# Fitting a minibinder to a DUF1844 protein

How can a small helical protein cover an oily surface while accommodating the polar groups around it? On this bacterial DUF1844 domain-containing protein, leucines and methionines lie among serines, threonines, histidines and acidic residues. Burying nonpolar surface is generally favorable, but burying a polar group without a partner has a cost.

Target sequence: MSDEQYKKCGDHAGFDPHKVDFSTFVLSLGTSVMMHLGQGPTEAGMEVSLPLARQMIDIIAMLKDKTQGNLDENEQHLIDTLLFDLRLKYIDVCKATPKTTEEKD

Starting binder, with 68 residues and two helices: SRLARIEAAIRFERAQFIVGRGMLLRAKAKAAKEGTGAARRYMASIDNLLRQLKENHESRMRYLKSLQ

Predicted starting complex, target first:
């Protein structure tokens, strides 16, 4: 009953979204990380936030753990590659970001 | 305003596509260096993802532009 109503609302959306799969979902999370790291086009207007970027990286890592044993070889390769690259970019951005430090004699 | 919000959504969608395509292309370039059968299958899967990303991007852009 409720599943049928959910499907009917999709018929009226006027937008036919592409098929959802694990790889495209993980990619979408990765693009959000990159945007929070300031790595997107400036016209996008996304707020740069290292804390939000790290949280989303950790979400991707949690998904990798929860899906252990349930990914095909290509899905596994992609999430591993993306997670590695995102962590490296996070570190690069973190090192390039000025910090307030107490410098005392 | 409504028009300003639609224009912002268009800019965001374009940014999502640019960044996502770049991430896939980087992943493919790294796999090309491996030279194995598994790497070739993975590269083929990335080509399929690039196709899907482009088709979804075009569909979302058509929708957003139709709201203007």
């Amino acid at each position: 009953m409720s599943d049928e109503q959910y499907k009917k609302c999709g018929d009226h959306a006027g937008f036919d979204p592409h098929k959802v799969d694990f790889s495209t979902f993980v990619l979408s999370l990765g693009t959000s990380v990159m945007m929070h790291l300031g790595q997107g086009p400036t016209e996008a207007g996304m707020e740069v936030s290292l804390p939000l970027a790290r949280q989303m990286i950790d979400i991707i890592a949690m998904l990798k753990d929860k899906t252990q044993g349930n990914l095909d070889e290509n899905e596994q390769h992609l999430i591993d590659t993306l997670l590695f690259d995102l962590r490296l970019k996070y570190i690069d951005v973190c090192k390039a970001t000025p910090k307030t430090t107490e410098e005392k004699d | 305003s409504r028009l300003a919000r639609i224009e912002a959504a268009i800019r965001f969608e374009r940014a999502q596509f640019i960044v996502g395509r770049g991430m896939l292309l980087r992943a493919k370039a790294k796999a090309a260096k491996e030279g194995t059968g598994a790497a070739r299958r993975y590269m083929a899967s990335i080509d399929n993802l690039l196709r899907q990303l482009k088709e979804n991007h075009e569909s979302r852009m058509r929708y957003l532009k139709s709201l203007q």

All structures and effects here are computed by a model, and none has been confirmed by experiment.

Each step is compared with the reference, the best design so far. Substitutions are always in the binder, and the residues they touch belong to the target.

## The central patch and its rim

Step 1. The binder's Met23 lies against target Leu27, Gly30, Thr31, Met34, Leu82 and Leu86. Tyr42 covers Asn74, His77 and Leu78, while Gln52 grazes Lys19, Asp21 and Thr24. By your best estimate, does p.Met23Ala + p.Tyr42His + p.Gln52Asn strengthen, weaken or preserve binding?

Prediction: Weakens it greatly. The model cannot place the binder reliably, so new contacts are unknown. Stripping nonpolar surface from two patches is a plausible cause.

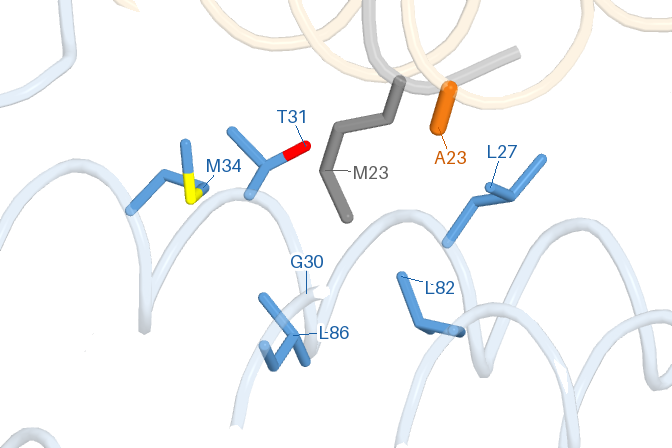
The p.Met23Ala site beside target Leu27, Met34 and Leu82, with old side chains gray, new ones orange and target residues blue in the close-ups. These views use one predicted model apiece and draw its polar contacts as dashes; the discussion ignores those that don't recur across predictions.

Step 2. Ala15 rests on target Pro41, Arg26 forms a salt bridge with Asp85, and Asn56 meets His18. Say we engineer in p.Ala15Phe + p.Arg26Tyr + p.Asn56Gln. Gain, loss, or no real change?

Prediction: A large loss. No dependable binding arrangement emerges. A ring may crowd the space alanine occupies, and tyrosine cannot supply arginine's charge.

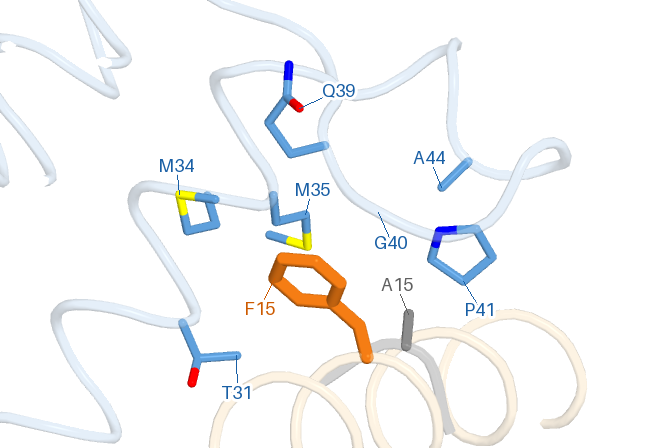
The p.Ala15Phe site near target Met35, Pro41 and Ala44.

Step 3. Lys30 pairs with target Asp85, Tyr42 covers Asn74, His77 and Leu78, and Asn48 has no lasting partner. With p.Lys30Arg + p.Tyr42Phe + p.Asn48Asp, is binding tightened or loosened?

Prediction: Tightened, by the look of it, and this becomes the reference. Arg30 keeps the salt bridge and adds packing on Phe84. Phe42 stays on His77 and Leu78, while Asp48 remains unengaged. Arginine's broad tip and a less polar ring could both help.

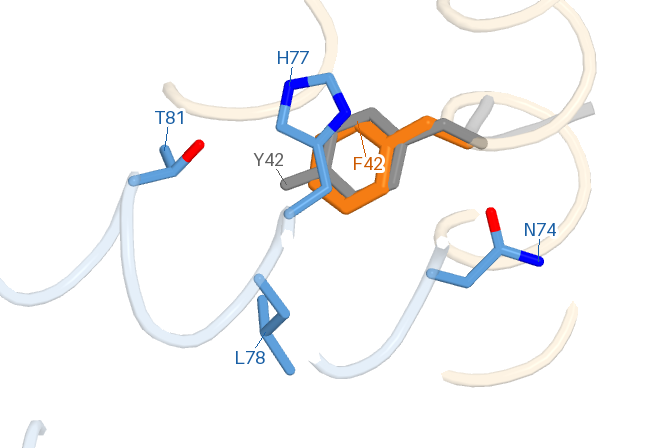
p.Tyr42Phe beside target Asn74, His77, Leu78 and Thr81.

Step 4. Phe12 lies on target Met35 and Met46, Val19 on Thr31 and Met34, and Phe42 on His77 and Leu78. True or false: p.Phe12Ile + p.Val19Ser + p.Phe42Ala would cost some binding.

Prediction: True, and much is lost. Ile12 only brushes Ala44, Ser19 retains just Thr31, and Ala42 just His77. Uncovering the methionines and leucine probably sacrifices hydrophobic burial.

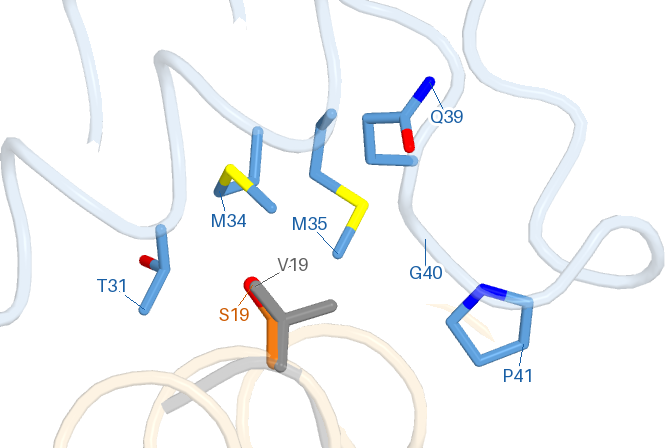
p.Val19Ser near target Thr31, Met34 and Met35.

Step 5. Gln16 hydrogen-bonds to target Thr31 and touches Met35, Met23 fills the central patch around Met34, and Gln52 skims Asp21 and its neighbors. Would you expect p.Gln16Phe + p.Met23Ile + p.Gln52Arg to strengthen, weaken or preserve binding?

Prediction: Preserves it, by this estimate, so the reference stands. Phe16 trades the hydrogen bond for packing on Ser28, Thr31 and Met35. Ile23 gives up Gly30 and Leu86, while Arg52 forms a salt bridge with Asp21. Gains and losses may cancel.

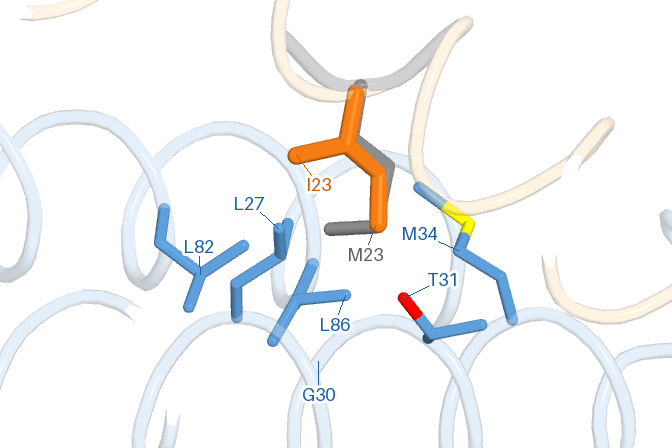
p.Met23Ile among target Leu27, Thr31, Met34 and Leu82.

Step 6. Ala15 sits against target Met35 and Pro41, Glu34 grazes His77, and Arg60 has no regular partner. Say we introduce p.Ala15Ile + p.Glu34Thr + p.Arg60Trp. Gain, loss, or no real change?

Prediction: Loss. Ile15 reaches nothing new, Thr34 and Trp60 find no steady contact, and the binder's Phe12 leaves target Met46. Together with step 2, this suggests limited room at position 15.

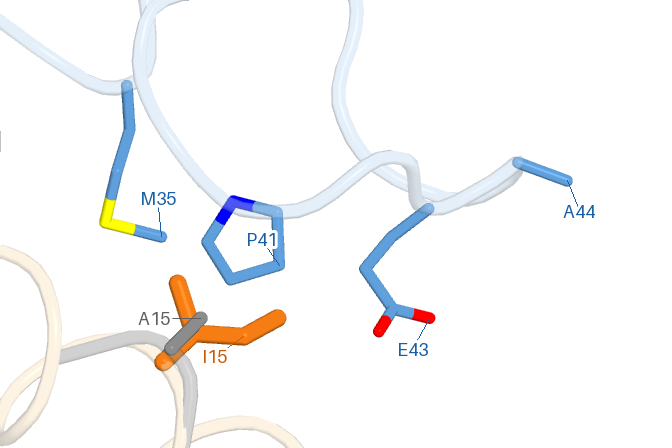
p.Ala15Ile beside target Met35, Pro41 and Ala44.

## The surface around target Leu78 and Leu82

Step 7. Met23 spans the central patch out to target Leu86, while Arg26 now only brushes Asp85 and Ala27 skims Thr81. Does p.Met23Phe + p.Arg26Tyr + p.Ala27Tyr tighten or loosen binding?

Prediction: Loosened, it seems. Phe23 misses Leu86, and Tyr26 stays marginal. Tyr27 packs on Leu78, Thr81 and Leu82 and hydrogen-bonds to Asp85, and the binder's Gln16 bonds to Ser32. However, Arg30 leaves target Phe84, so the added rings may disturb the fit.

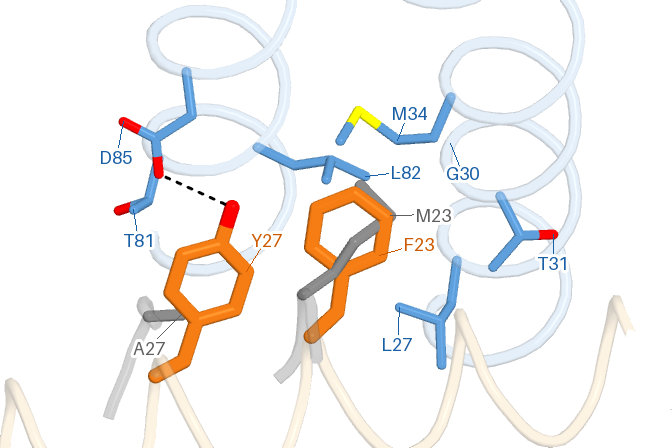
p.Met23Phe + p.Ala27Tyr near target Met34, Leu82 and Asp85.

Step 8. Ala27 skims target Thr81, Phe42 covers His77 and Leu78, and Gln52 grazes Lys19, Asp21 and Thr24. True or false: p.Ala27Tyr + p.Phe42Thr + p.Gln52Tyr would cost some binding.

Prediction: True, binding is lost. Tyr27 reaches Leu78 and Thr81, Thr42 keeps only His77, and Tyr52 meets His18. The binder's Met23 loses target Leu27 and Leu86, and Arg30 loses Phe84. The new packing apparently fails to replace the old.

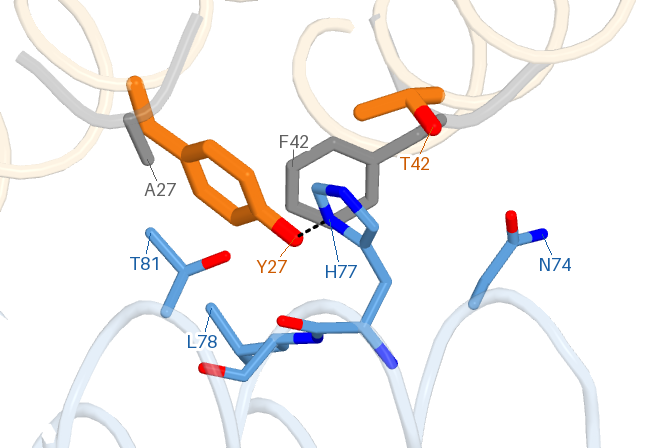
p.Ala27Tyr + p.Phe42Thr beside target His77, Leu78 and Thr81.

Step 9. Met23 occupies the central patch, Ala27 is just within reach of target Thr81, and Arg60 is unengaged. What is your estimate for p.Met23Tyr + p.Ala27Tyr + p.Arg60Val: stronger, weaker or preserved binding?

Prediction: Far weaker. Tyr23 holds only Met34 and Leu82, and Val60 finds no partner. Tyr27 repeats its step 7 contacts, and Arg30 again leaves Phe84. A rigid, polar-tipped ring probably fits the central patch poorly.

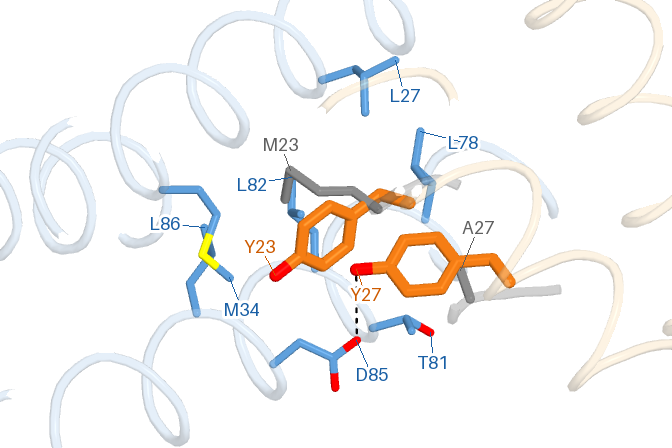
p.Met23Tyr + p.Ala27Tyr near target Met34, Leu82 and Asp85.

Step 10. Leu24 packs against target Leu27, Glu34 grazes His77, and Phe42 covers His77 and Leu78. Say we build p.Leu24Asn + p.Glu34Lys + p.Phe42Leu. Gain, loss, or no real change?

Prediction: A large loss. The binder's placement becomes uncertain, leaving no contacts to interpret. An amide facing leucine, a reversed charge and a missing ring are all possible causes.

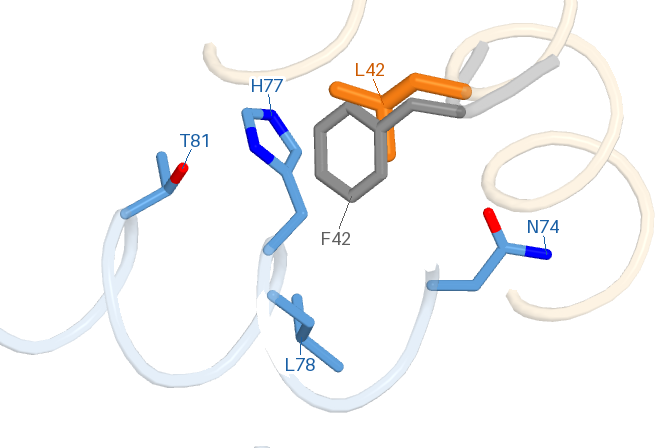
The p.Phe42Leu site near target Asn74, His77 and Leu78.

Step 11. Leu3 and Ile10 make no lasting target contact, while Ser45 touches target Asn74. With p.Leu3Ala + p.Ile10Arg + p.Ser45Phe, is binding tightened or loosened?

Prediction: Seemingly neither, and the reference stays. Ala3 and Arg10 remain unengaged. Phe45 adds Ser23 and Leu78, but the binder's Met23 slips off target Leu27. There appears to be room for a ring, without a net reward.

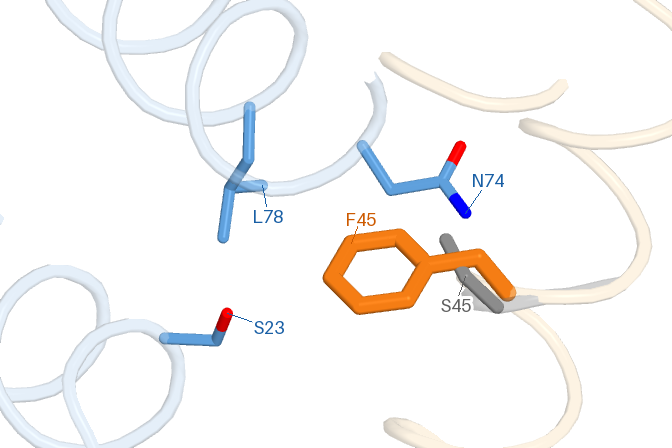
p.Ser45Phe among target Ser23, Asn74 and Leu78.

Step 12. Met23 fills the central patch, Phe42 lies on target His77 and Leu78, and Ser59 brushes Phe15 and Asp16. True or false: p.Met23Asn + p.Phe42Tyr + p.Ser59Arg would cost some binding.

Prediction: True, by a wide margin. Asn23 hydrogen-bonds to the Gly30 backbone but packs only on Leu82. Tyr42 adds a hydrogen bond to Thr81, and Arg59 has no steady partner. The new bonds seem a poor exchange for nonpolar packing.

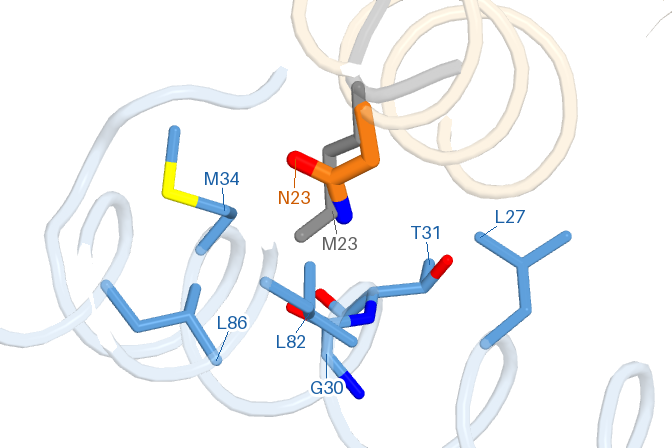
p.Met23Asn among target Gly30, Met34 and Leu82.

Step 13. Phe42 covers target His77 and Leu78, Leu49 touches Ser23, and Leu53 touches Leu27. Would you estimate that p.Phe42Tyr + p.Leu49Phe + p.Leu53Ile strengthens, weakens or preserves binding?

Prediction: Weakens it greatly. Yet Tyr42 and Ile53 keep the old partners, Phe49 adds Thr24, Leu27 and Leu78, and the binder's Gln52 hydrogen-bonds to Thr24. The contacts do not explain this result.

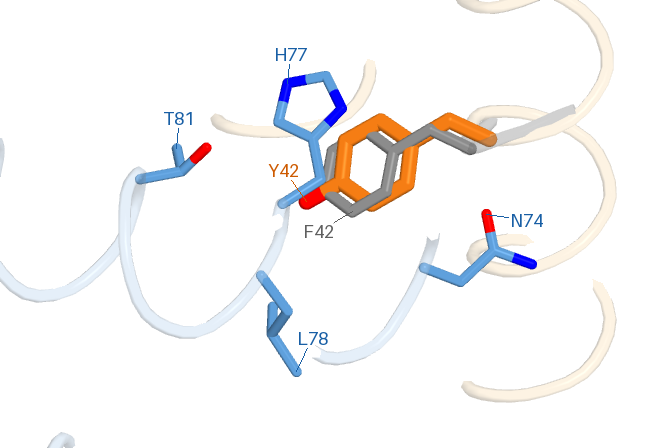
p.Phe42Tyr beside target His77, Leu78 and Thr81.

## The Thr31 face and the Phe15 loop of the target

Step 14. Gln16 hydrogen-bonds to target Thr31 and touches Met35, Ser45 meets Asn74, and Arg60 is unengaged. Say we try p.Gln16Asn + p.Ser45His + p.Arg60Phe. Gain, loss, or no real change?

Prediction: No real change, so nothing is carried forward. The shorter Asn16 scarcely reaches its partners, and the binder's Met23 loses target Leu27. Perhaps in compensation, His45 hydrogen-bonds to Ser23, Phe60 packs on Phe15, and the binder's Asn56 bonds to His18.

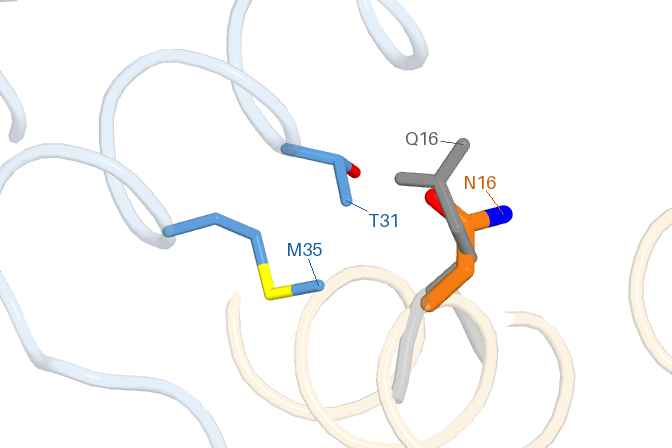
p.Gln16Asn beside target Thr31 and Met35.

Step 15. Val19 rests on target Thr31 and Met34, Met23 spans the central patch, and Gln52 skims Asp21. With p.Val19Ile + p.Met23Ile + p.Gln52Arg, is binding tightened or loosened?

Prediction: Apparently neither, and the reference holds. Ile19 adds Met35 and Gly40, Ile23 gives up only Leu86, and Arg52 pairs with Asp21. Both isoleucines seem tolerated, probably because they keep the patch nonpolar.

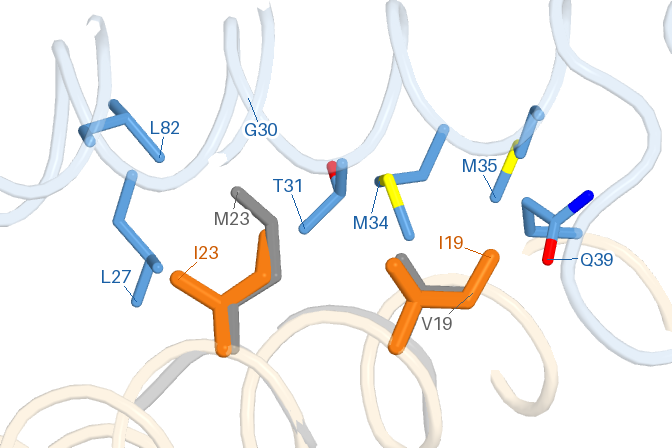
p.Val19Ile + p.Met23Ile near target Thr31, Met34 and Met35.

Step 16. Leu24 touches target Leu27, Leu49 touches Ser23, and Tyr63 lies on Phe15. True or false: p.Leu24Trp + p.Leu49His + p.Tyr63Lys would cost some binding.

Prediction: False; binding is retained, and the reference is unchanged. Trp24 adds Ser23 and Leu78, His49 hydrogen-bonds to Asp21, and the binder's Glu34 bonds to His77. These may offset Lys63 letting go of Phe15.

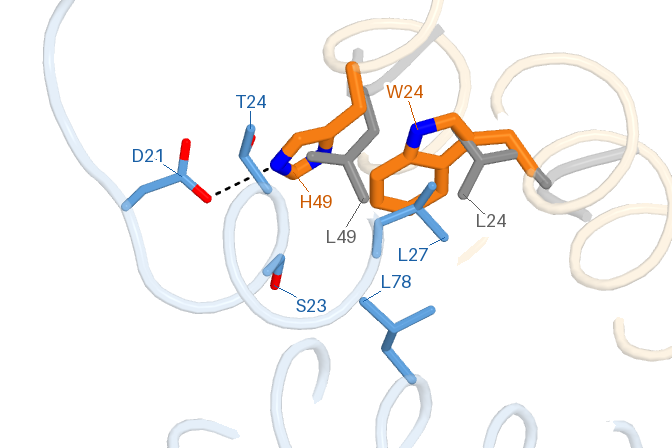
p.Leu24Trp + p.Leu49His near target Asp21, Ser23, Leu27 and Leu78.

Step 17. Gln16 bonds to target Thr31 and touches Met35, Arg26 brushes Asp85, and Gln52 grazes Lys19, Asp21 and Thr24. By your estimate, does p.Gln16Trp + p.Arg26Lys + p.Gln52Arg strengthen, weaken or preserve binding?

Prediction: Strengthens it, giving a new reference. Trp16 covers Ser28, Thr31 and Met35, Lys26 lies against Asp85, and Arg52 forms its Asp21 salt bridge, although the binder's Met23 loses target Leu27 and Leu86. Arg52 also appears in two neutral steps, so the broad indole or the lysine may make the difference.

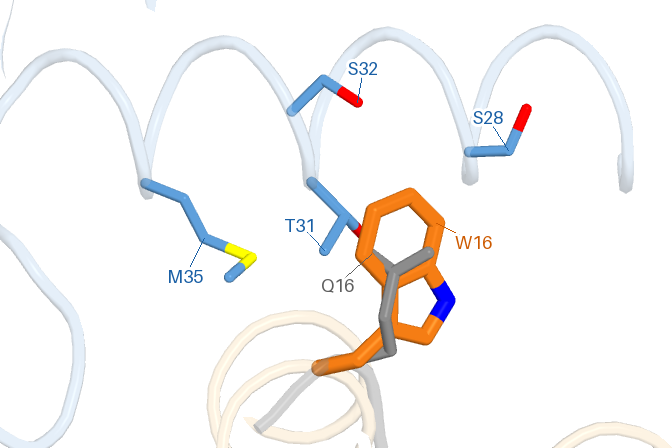
p.Gln16Trp over target Ser28, Thr31, Ser32 and Met35.

Step 18. Phe12 lies on target Met35 and Met46, Val19 rests on Thr31 and Met34, and Ser59 brushes Asp16. Say we engineer in p.Phe12Leu + p.Val19Glu + p.Ser59Phe. Gain, loss, or no real change?

Prediction: Loss. Leu12 hardly reaches the methionines, and Glu19 sets a charge against Met34 and Gly40. These costs probably outweigh Phe59 covering the loop from Gly14 to Pro17 and the binder's Met23 regaining target Leu27.

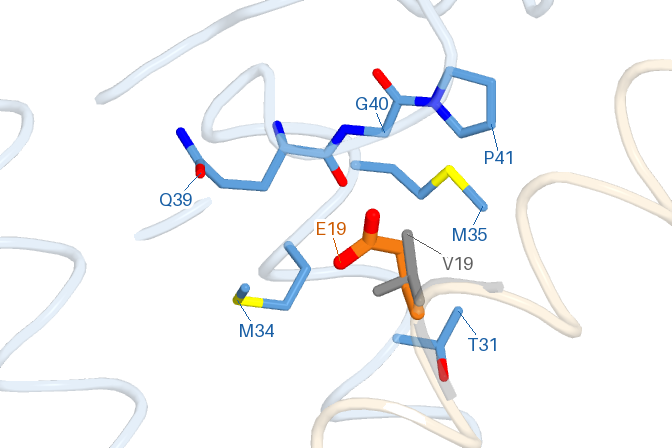
p.Val19Glu near target Thr31, Met34 and Gly40.

Step 19. Gly20 skims target Leu27 and Thr31, Met23 packs on Gly30, Thr31, Met34 and Leu82, and Arg60 is unengaged. With p.Gly20Ser + p.Met23Ile + p.Arg60Tyr, is binding tightened or loosened?

Prediction: Tightened, by the look of it, and all three are kept. Ser20 packs on Leu27 and hydrogen-bonds to Thr31, Ile23 exchanges Leu82 for Leu27, and Tyr60 lies on Phe15. The binder's Asn56 and Ser59 also gain backbone hydrogen bonds to target His18 and Asp16. Filling the space beside glycine and securing the loop may both contribute.

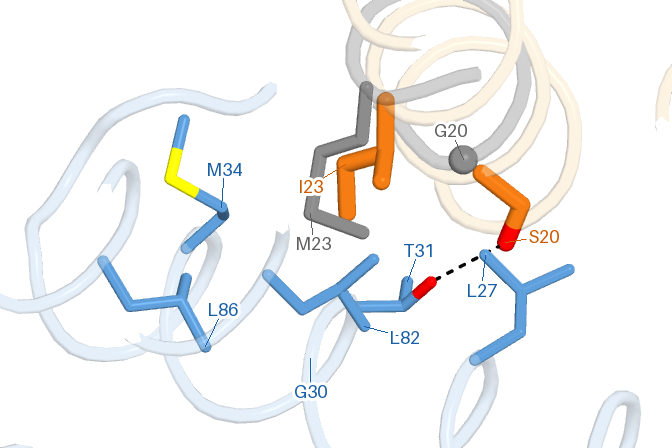
p.Gly20Ser + p.Met23Ile near target Leu27, Thr31 and Met34.

## The whole interface

The best design combines steps 3, 17 and 19. It is predicted to bind far better than the starting binder, with a confidently modelled interface.

Final binder: SRLARIEAAIRFERAWFIVSRGILLKAKARAAKEGTGAARRFMASIDDLLRRLKENHESYMRYLKSLQ

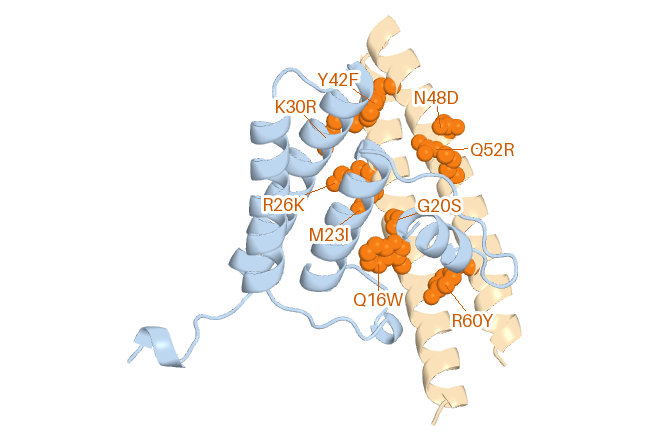
The final complex, with the target pale blue, the binder pale orange and side chains that differ from the start as orange spheres.

What does this target want? Every substitution is tested in company, so individual preferences remain inferences.

At the center, the predictions favor flexible or branched nonpolar side chains against target Thr31 and Met34: valine or isoleucine at binder position 19, and isoleucine or methionine at 23. The small Ser20 supplies a hydrogen bond alongside. They favor rings around this core, with binder Phe12 on target Met35 and Met46, Trp16 over Ser28 to Ser32, Phe42 on His77 and Leu78, and Tyr60 and Tyr63 on Phe15.

At the rim, they favor positive residues facing the target's acids: binder Lys26 and Arg30 at Asp85, Arg52 at Asp21, and the untested Arg41 at Glu73.

The predictions disfavor designs with polar residues at binder position 19, alanine, asparagine or rings at 23, extra bulk at 15, tyrosine at 26 or 27, or a replacement for Phe12 or Phe42. Added contacts alone are a poor guide, since several designs gain them and still lose predicted binding.